User: The target is a CYTH domain-containing protein from Planctomycetota, possibly just one domain of it.

Target sequence: MATSLHQQLKALYAGDLGEQEVRVGRYRIDAVRDDLLIEVQHGGLAAIRDKVRALRRRHDVLVVKPIVARRRLIKLDCQGGTEVGRRWSPKRGIAAHLFDELVHFTRAFPHKRVRIEAPLVEVEELRYPGHGKRRRWRENDFIVEDQRLVRVVETIELATRDDLWRLVGGPLTDPFDTAELAAALDAPRWVAQRAAYCLREMGAAREVGKRGNARLYARVGHAAA

Starting minibinder: MVKVYRKYKRFFKLLVKEFRRISKKDPELAKILVKRKYKSTRKKARELKREAKSREDRRLVRKIKKEMKRAHKEFRRLKRKVEREERRRRR

Structure prediction before any mutation:
Amino acid sequence: MATSLHQQLKALYAGDLGEQEVRVGRYRIDAVRDDLLIEVQHGGLAAIRDKVRALRRRHDVLVVKPIVARRRLIKLDCQGGTEVGRRWSPKRGIAAHLFDELVHFTRAFPHKRVRIEAPLVEVEELRYPGHGKRRRWRENDFIVEDQRLVRVVETIELATRDDLWRLVGGPLTDPFDTAELAAALDAPRWVAQRAAYCLREMGAAREVGKRGNARLYARVGHAAA
Amino acid sequence: MVKVYRKYKRFFKLLVKEFRRISKKDPELAKILVKRKYKSTRKKARELKREAKSREDRRLVRKIKKEMKRAHKEFRRLKRKVEREERRRRR
Repeated sequence: MATSLHQQLKALYAGDLGEQEVRVGRYRIDAVRDDLLIEVQHGGLAAIRDKVRALRRRHDVLVVKPIVARRRLIKLDCQGGTEVGRRWSPKRGIAAHLFDELVHFTRAFPHKRVRIEAPLVEVEELRYPGHGKRRRWRENDFIVEDQRLVRVVETIELATRDDLWRLVGGPLTDPFDTAELAAALDAPRWVAQRAAYCLREMGAAREVGKRGNARLYARVGHAAA
Repeated sequence: MVKVYRKYKRFFKLLVKEFRRISKKDPELAKILVKRKYKSTRKKARELKREAKSREDRRLVRKIKKEMKRAHKEFRRLKRKVEREERRRRR
């Protein structure tokens, strides 16, 4: 079931002149604006990898993958019920989390007809008790009714392999290992391992040796200062 | 209603311009979009007619429908041009 977030982003990207839910060949496209086929993927990028690969043969494709930067939790008393509380979730999404999805997309991007945009969004997430009726709220016993877009904080645009470096916010040595990459991403080591994989497979970094047991990577086409 | 008329007149001009551009780059997509816009603009025109209550409103709706017919005529010409180019490319 599509969330309000998905519908809102689809409408935003279609704009006033665009179309929604357009059939192109055997595929249904979320939005089309100008000459661009737009796919809004709230879920995992793996699910649309083959679709994007097929469409890019004849069309320019924009993949929109939202990252939930912040969520306001809105507690309902029941499904479709009345708001009984709200708070900000302590969980934060960051640009580096896009690598968690890109690891499944190395055969679709980079490509001259494929672009990726990752809007960092604030959402309201509507929840009700997990048993659905007449129970007091419990922190871990709920069902998500909907997610609604509050605003787009910023958008990260990826058109080429070099644009992947926009996902790396902090300073990074050259060469680097995954521990140093994790620090630069402000993310756990396992995110950095996925990032290193993506950077290598997509041609933005190359493996250049080892430091002990740690593999070393260098940025492709970047002159060391 | 005068604001509505101005918006639709501008909208149809922009739409025709956009379809001319798309038809050169992605003719398959252009054909799909022309067909969809034809259907959607006819639907909107019927809605405006139902909402028109005054003589002036009905006059403005007729002007909007005239602009729509001009745009649809151009859509048909662009579609035929694309179809001829596709047949030539397949030979």

Reply: All structures and binding outcomes here are computed predictions, not measurements.

User: The first design is Phe11Ile, in the binder's first helix, where the phenylalanine rests on target Leu17. What happens?

Reply: The edit is expected to help, and this design becomes the incumbent. Ile11 touches target Asp16 as well as Leu17. Binder Leu15 also reaches Leu17, and binder Ser40 gains a hydrogen bond to target Glu19, though binder Arg36 loses its salt bridge there. The binder may settle more closely against the Leu17 loop.

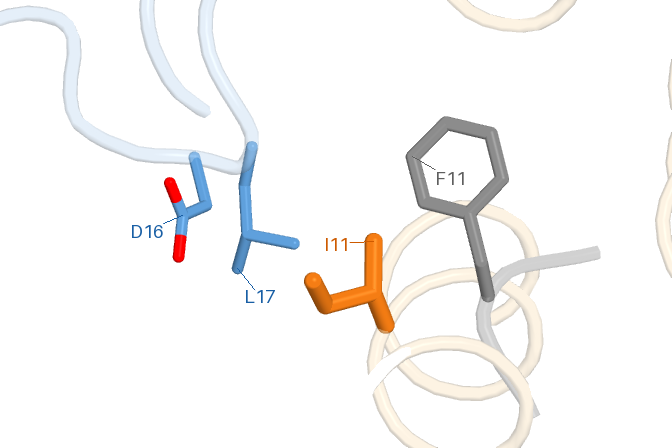
Phe11Ile beside target Asp16 and Leu17, with the old side chain gray, the new one orange and target residues blue. These views use one predicted model apiece and draw its polar contacts as dashes; the text follows the consensus of the predictions, so the two can differ.

User: Next come Ile22Leu and Ser40Thr. Ile22, in the first helix, lies against target Asp34 and Asp35; Ser40, in the second, hydrogen-bonds to target Glu19.

Reply: Together they are expected to reduce affinity, so neither is kept. Thr40 retains the hydrogen bond, but Leu22 touches only Asp35, and binder Arg21 loses its salt bridge to Asp34. A looser hold on Asp34 is a plausible cause, though the pair doesn't separate the edits.

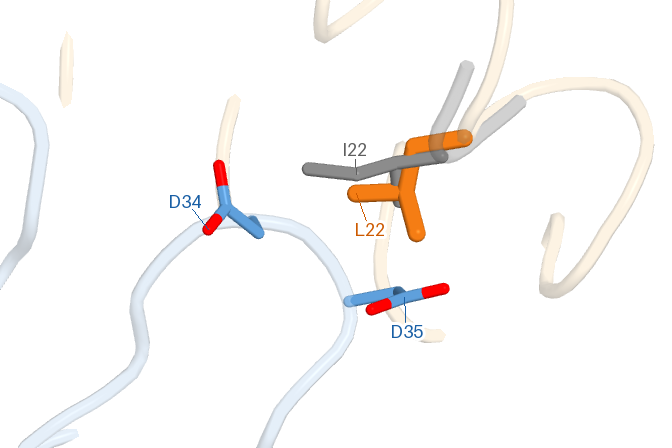
Ile22Leu with target Asp34 and Asp35.

User: What about Lys37Ser with Ser40Thr? In the second helix, Lys37 hydrogen-bonds to the backbone of target Leu17, lies along target Glu19 and forms a salt bridge with it. Ser40 also bonds to Glu19.

Reply: This design is expected to hurt badly and is dropped. Thr40 still bonds to Glu19, while Ser37 only grazes it. Serine lacks lysine's reach and charge, which makes position 37 the likelier culprit.

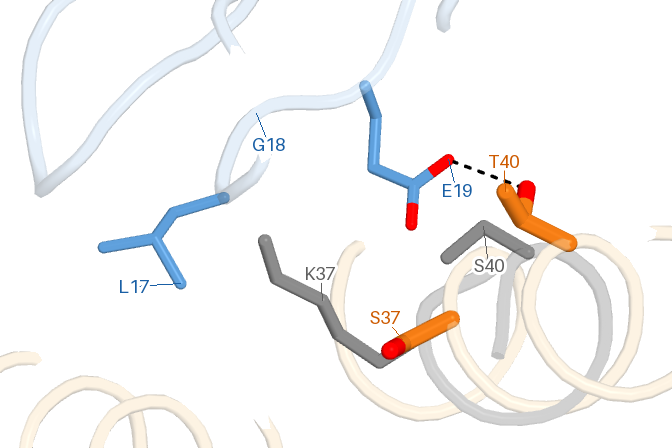
Lys37Ser and Ser40Thr near target Leu17, Gly18 and Glu19.

User: Try Glu18Trp and Ile22Asn, both in the first helix. Glu18 touches target Leu17 and Asp34, hydrogen-bonding to the Asp34 backbone despite their like charges. Ile22 contacts target Asp34 and Asp35.

Reply: A large drop in affinity is expected, so the incumbent stands. Trp18 leans on Asp34 without the hydrogen bond, Asn22 hardly reaches Asp35, and binder Arg21 loses its salt bridge. Removing a repulsive charge apparently can't make up for these losses, though either edit could be responsible.

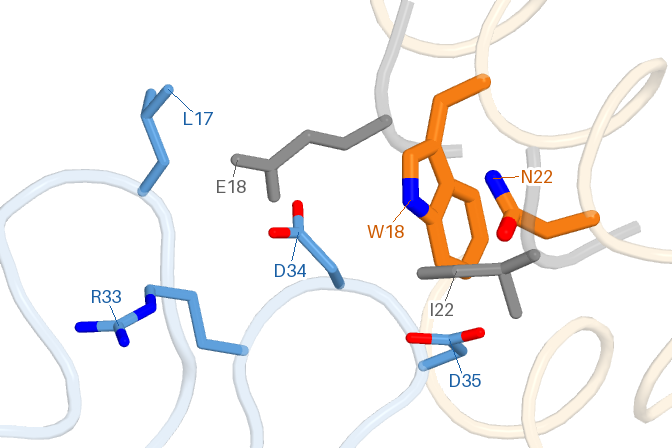
Glu18Trp and Ile22Asn with target Leu17, Arg33, Asp34 and Asp35.

User: How does Ser40Thr do alone, given the serine's hydrogen bond to target Glu19?

Reply: It is expected to make little difference and isn't adopted. Threonine makes the same bond, probably because it also offers a hydroxyl. That points to its partner edits as the trouble in the earlier pairs.

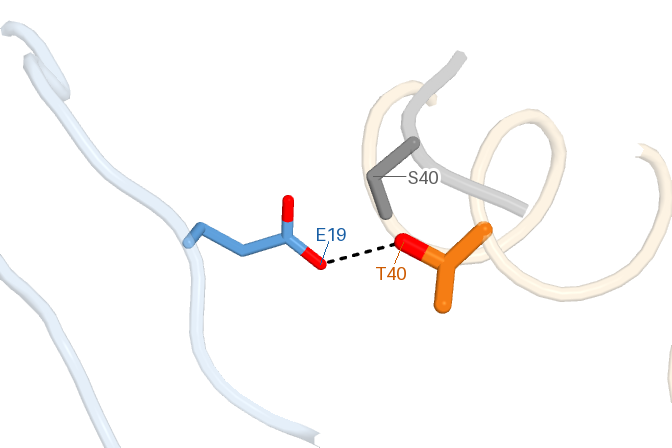
Ser40Thr beside target Glu19.

User: And Ile22Leu alone, replacing the isoleucine against target Asp34 and Asp35?

Reply: The swap is expected to hurt, and Ile22 stays. Again leucine touches only Asp35, and the bridge from binder Arg21 to Asp34 disappears. The two side chains are the same size, so shape probably matters: isoleucine branches nearer the backbone and may fit this loop better.

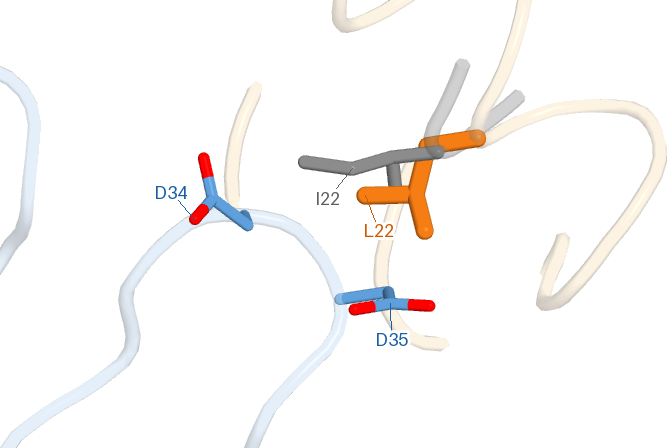
Ile22Leu next to target Asp34 and Asp35.

User: Now Arg21Lys and Leu33Tyr. Arg21, in the first helix, pairs with target Asp34. Leu33, in the second, sits on target Val22 and Val32.

Reply: Lower affinity is expected, and both are discarded. Lys21 merely brushes target Asp35, while Tyr33 leaves the valines and hydrogen-bonds to the backbone of target Leu17. New polar contacts appear elsewhere, including binder Lys7 with target Asp16, but seemingly don't repay the lost salt bridge and hydrophobic packing. The cost can't be assigned to one edit.

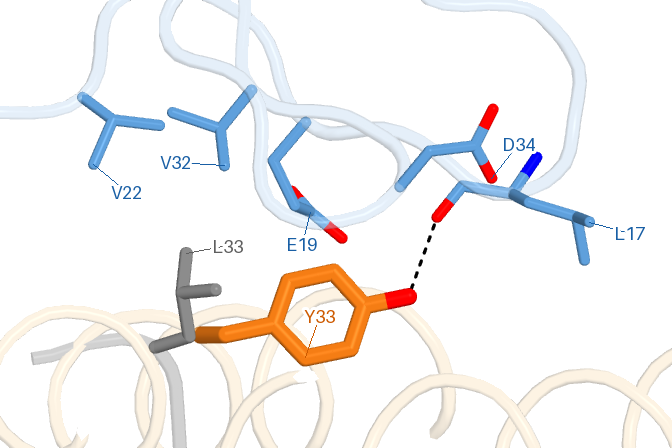
Leu33Tyr among target Leu17, Glu19, Val22, Val32 and Asp34.

User: What does Tyr38Met do? This second-helix tyrosine has no lasting contact with the target.

Reply: Affinity is expected to stay about level, so the incumbent remains. Methionine makes no lasting contact either. A few contacts shift elsewhere, but the position appears to contribute little to the interface.

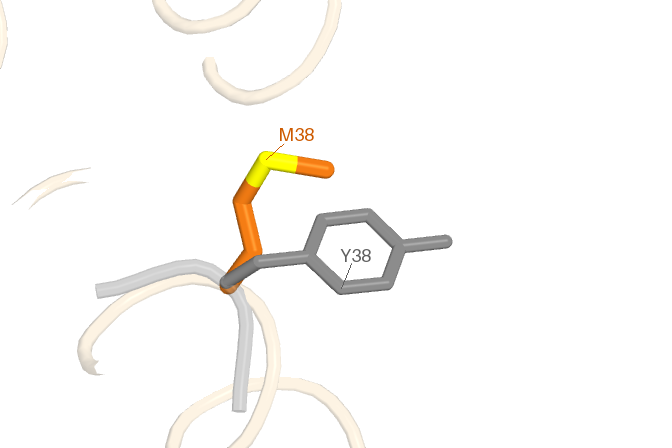
Tyr38Met, with no target residue near enough to draw.

User: Consider Ile11Tyr with Arg36Lys. Ile11 touches target Asp16 and Leu17. Arg36, in the second helix, rests on target Glu19 and hydrogen-bonds to the backbone of target Gln20 and Glu21.

Reply: This pair is expected to enhance affinity, and the design becomes the incumbent. Tyr11 covers the same residues as isoleucine. Lys36 keeps the arginine's contacts and adds packing on target Val22, while binder Lys25 loses a salt bridge to target Asp35. Lysine's slimmer tip may fit the strand better, or tyrosine may cover the loop more fully; neither edit is isolated.

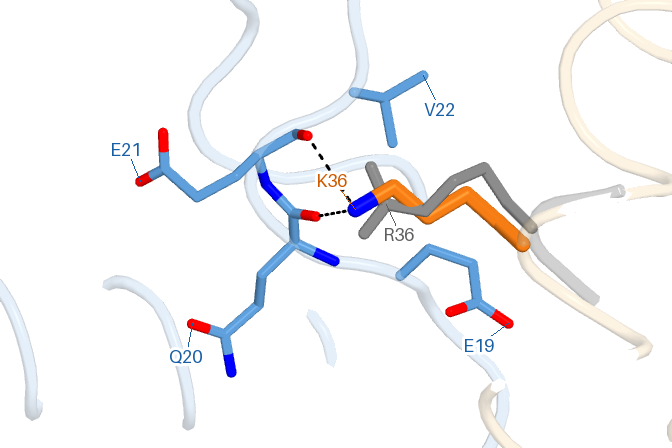
Arg36Lys along target Glu19, Gln20, Glu21 and Val22.

User: From there, what about Ser40Thr and Thr41Lys? Ser40 bonds to target Glu19, and its helix neighbor Thr41 makes no stable target contact.

Reply: They are expected to hurt severely and aren't carried forward. Thr40 keeps the bond and Lys41 finds no steady partner, so the contacts don't explain the result. Since Ser40Thr was neutral earlier, suspicion falls on Thr41Lys.

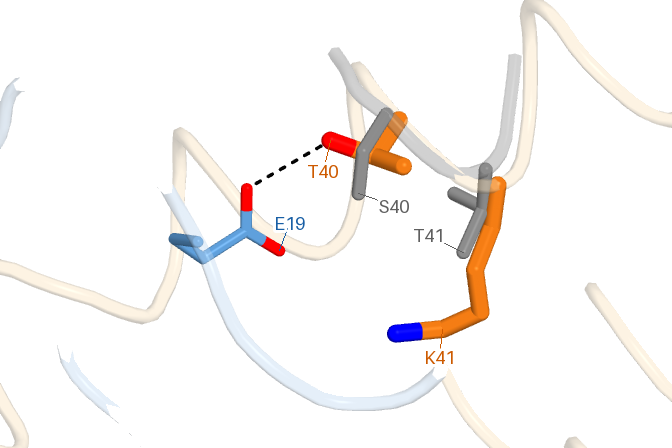
Ser40Thr and Thr41Lys, shown with target Glu19.

User: Take Lys37Ser by itself, changing the lysine that engages target Glu19 and the Leu17 backbone.

Reply: Affinity is expected to fall sharply, so Lys37 stays. The binder has no reliably predicted placement, leaving any new contacts unknown. The result suggests that this long, positive side chain anchors the second helix.

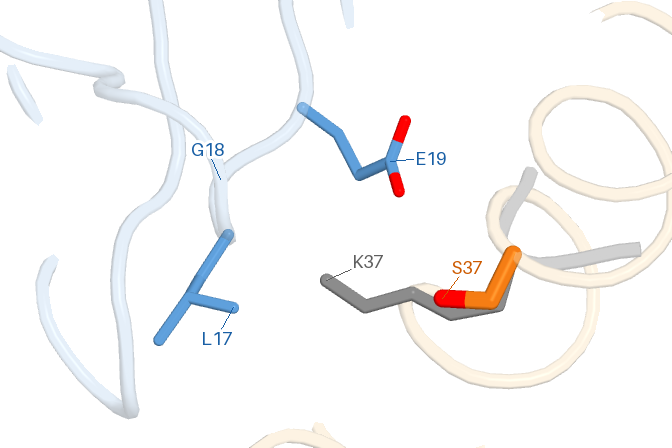
Lys37Ser laid onto the earlier design's pose, with target Leu17, Gly18 and Glu19.

User: What about Thr41Lys alone, where the threonine has no regular target partner?

Reply: It is expected to hurt greatly and is rejected. Lys41 has no partner either, but binder Leu14 and Leu15 lose target Leu17, and binder Glu18 loses its backbone bond to target Asp34. The effect may be indirect, perhaps through how the helices sit together. Those losses don't appear in the paired design, so the cause remains uncertain.

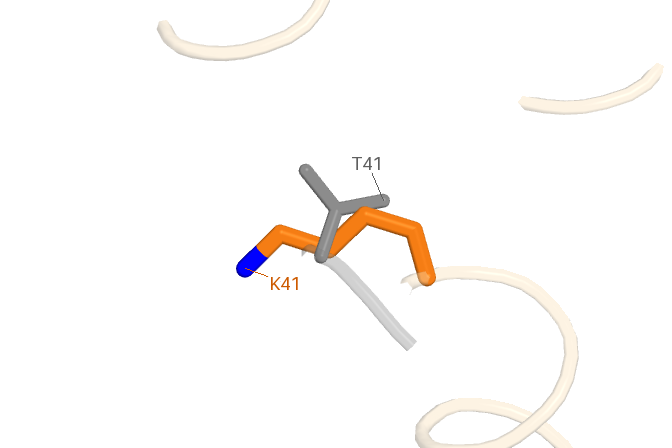
Thr41Lys, with no target residue close enough to show.

User: Next are Glu18Gln and Ile22Leu. Glu18 touches target Asp34 and bonds to its backbone; Ile22 contacts both Asp34 and Asp35.

Reply: The combination is expected to reduce affinity, leaving the incumbent in place. Gln18 removes the like charge but loses the hydrogen bond, and Leu22 again contacts only Asp35. Ile22Leu already hurt alone, so glutamine's own effect is unclear; it offers no evident rescue.

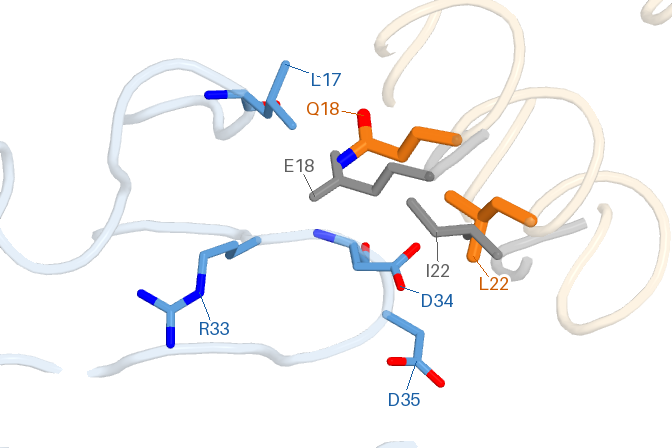
Glu18Gln and Ile22Leu near target Leu17, Arg33, Asp34 and Asp35.

User: How about Leu29Ala? Early in the second helix, this leucine nestles against target Val32, Asp35 and Leu37.

Reply: A steep loss of affinity is expected, and the leucine is retained. No binding arrangement is predicted with confidence. Alanine is probably too small to fill the space against target Val32 and Leu37, removing a hydrophobic anchor.

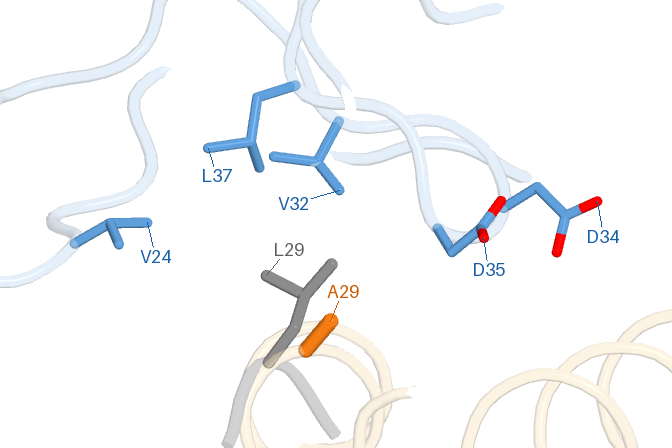
Leu29Ala laid onto the earlier design's pose, with target Val24, Val32, Asp34, Asp35 and Leu37.

User: Now Asp26Lys and Ile32Val. Asp26, in the loop between the first two helices, hydrogen-bonds to target His59. Ile32, in the second helix, touches target Val24.

Reply: These are expected to leave affinity roughly unchanged, and neither is taken up. Lys26 bonds to the backbone of target Arg58 instead, while binder Val32 only skims target Val22 and Arg23. Both positions may be tolerant, or a gain at one may offset a loss at the other.

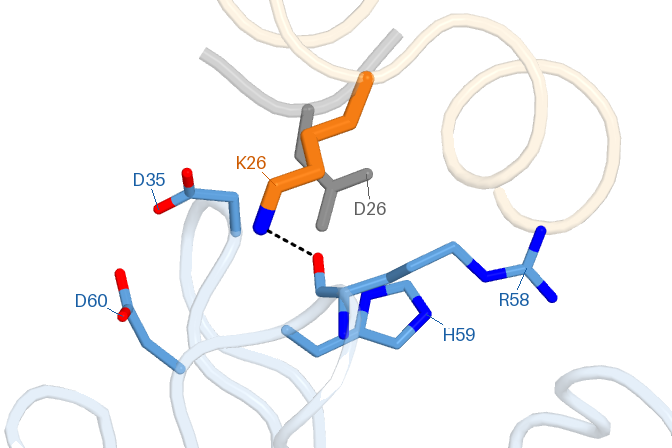
Asp26Lys with target Asp35, Arg58, His59 and Asp60.

User: Suppose Asp26Lys comes with Lys37Ser. Asp26 bonds to target His59, and Lys37 holds target Glu19 and the Leu17 backbone.

Reply: That is expected to hurt a great deal, so the incumbent holds. The binder's placement is too uncertain to read contacts from. Lys37Ser alone behaves the same way, so a lysine added in the loop apparently can't replace the one lost.

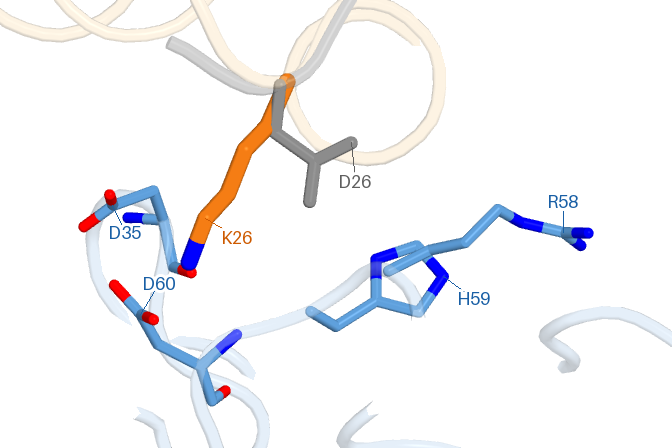
Asp26Lys laid onto the earlier design's pose, with target Asp35, Arg58, His59 and Asp60.

User: And Lys37Ser with Ala45Val? Lys37 engages target Leu17 and Glu19, while Ala45, farther along the helix, has no persistent target contact.

Reply: This design is expected to reduce affinity markedly and is set aside. The binder takes a different pose, in which neither Ser37 nor Val45 steadily touches the target. Losing the lysine is probably enough to explain the drop.

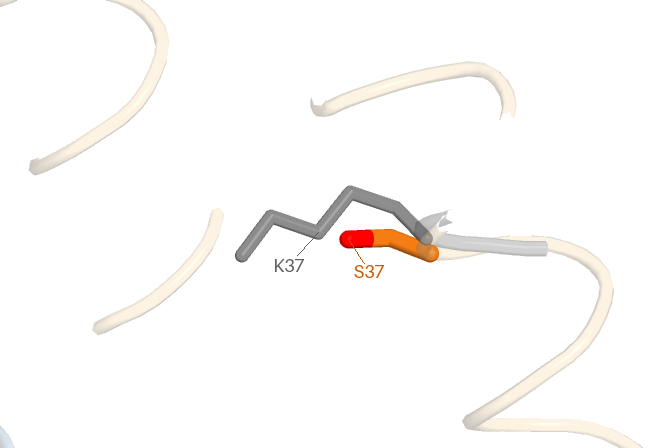
Lys37Ser with the old binder laid onto the new pose and no target residue near enough to draw.

User: Which design comes out best overall?

Reply: The incumbent carrying Phe11Tyr, reached by way of isoleucine, and Arg36Lys. It is expected to bind far better than the start, and its interface is predicted with confidence.

Final sequence: MVKVYRKYKRYFKLLVKEFRRISKKDPELAKILVKKKYKSTRKKARELKREAKSREDRRLVRKIKKEMKRAHKEFRRLKRKVEREERRRRR

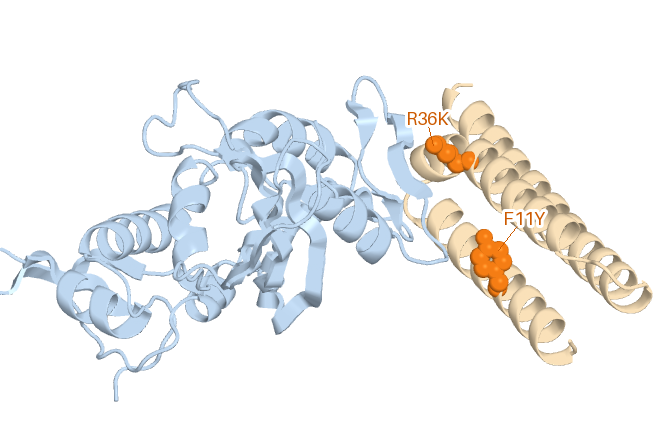
The whole final complex, with the target pale blue, the binder pale orange and side chains that differ from the start as orange spheres.

User: What does this target want from a binder?

Reply: The predictions favor polar anchors around target Glu19: a long, positive side chain at binder position 37, a lysine at 36 reaching the strand backbone, and a small hydroxyl residue at 40. They also favor hydrophobic packing, with binder Leu29 against target Val32 and Leu37, binder Leu33 on target Val22 and Val32, and binder Tyr11, Leu14 and Leu15 around target Leu17.

At the target's Asp34–Asp35 loop, they prefer binder Ile22, alongside Arg21 for its salt bridge and Glu18 for its backbone bond, although those two are only ever changed with other edits.

They argue against serine at binder position 37, alanine at 29, leucine at 22 and lysine at 41, even though position 41 makes no steady contact with the target.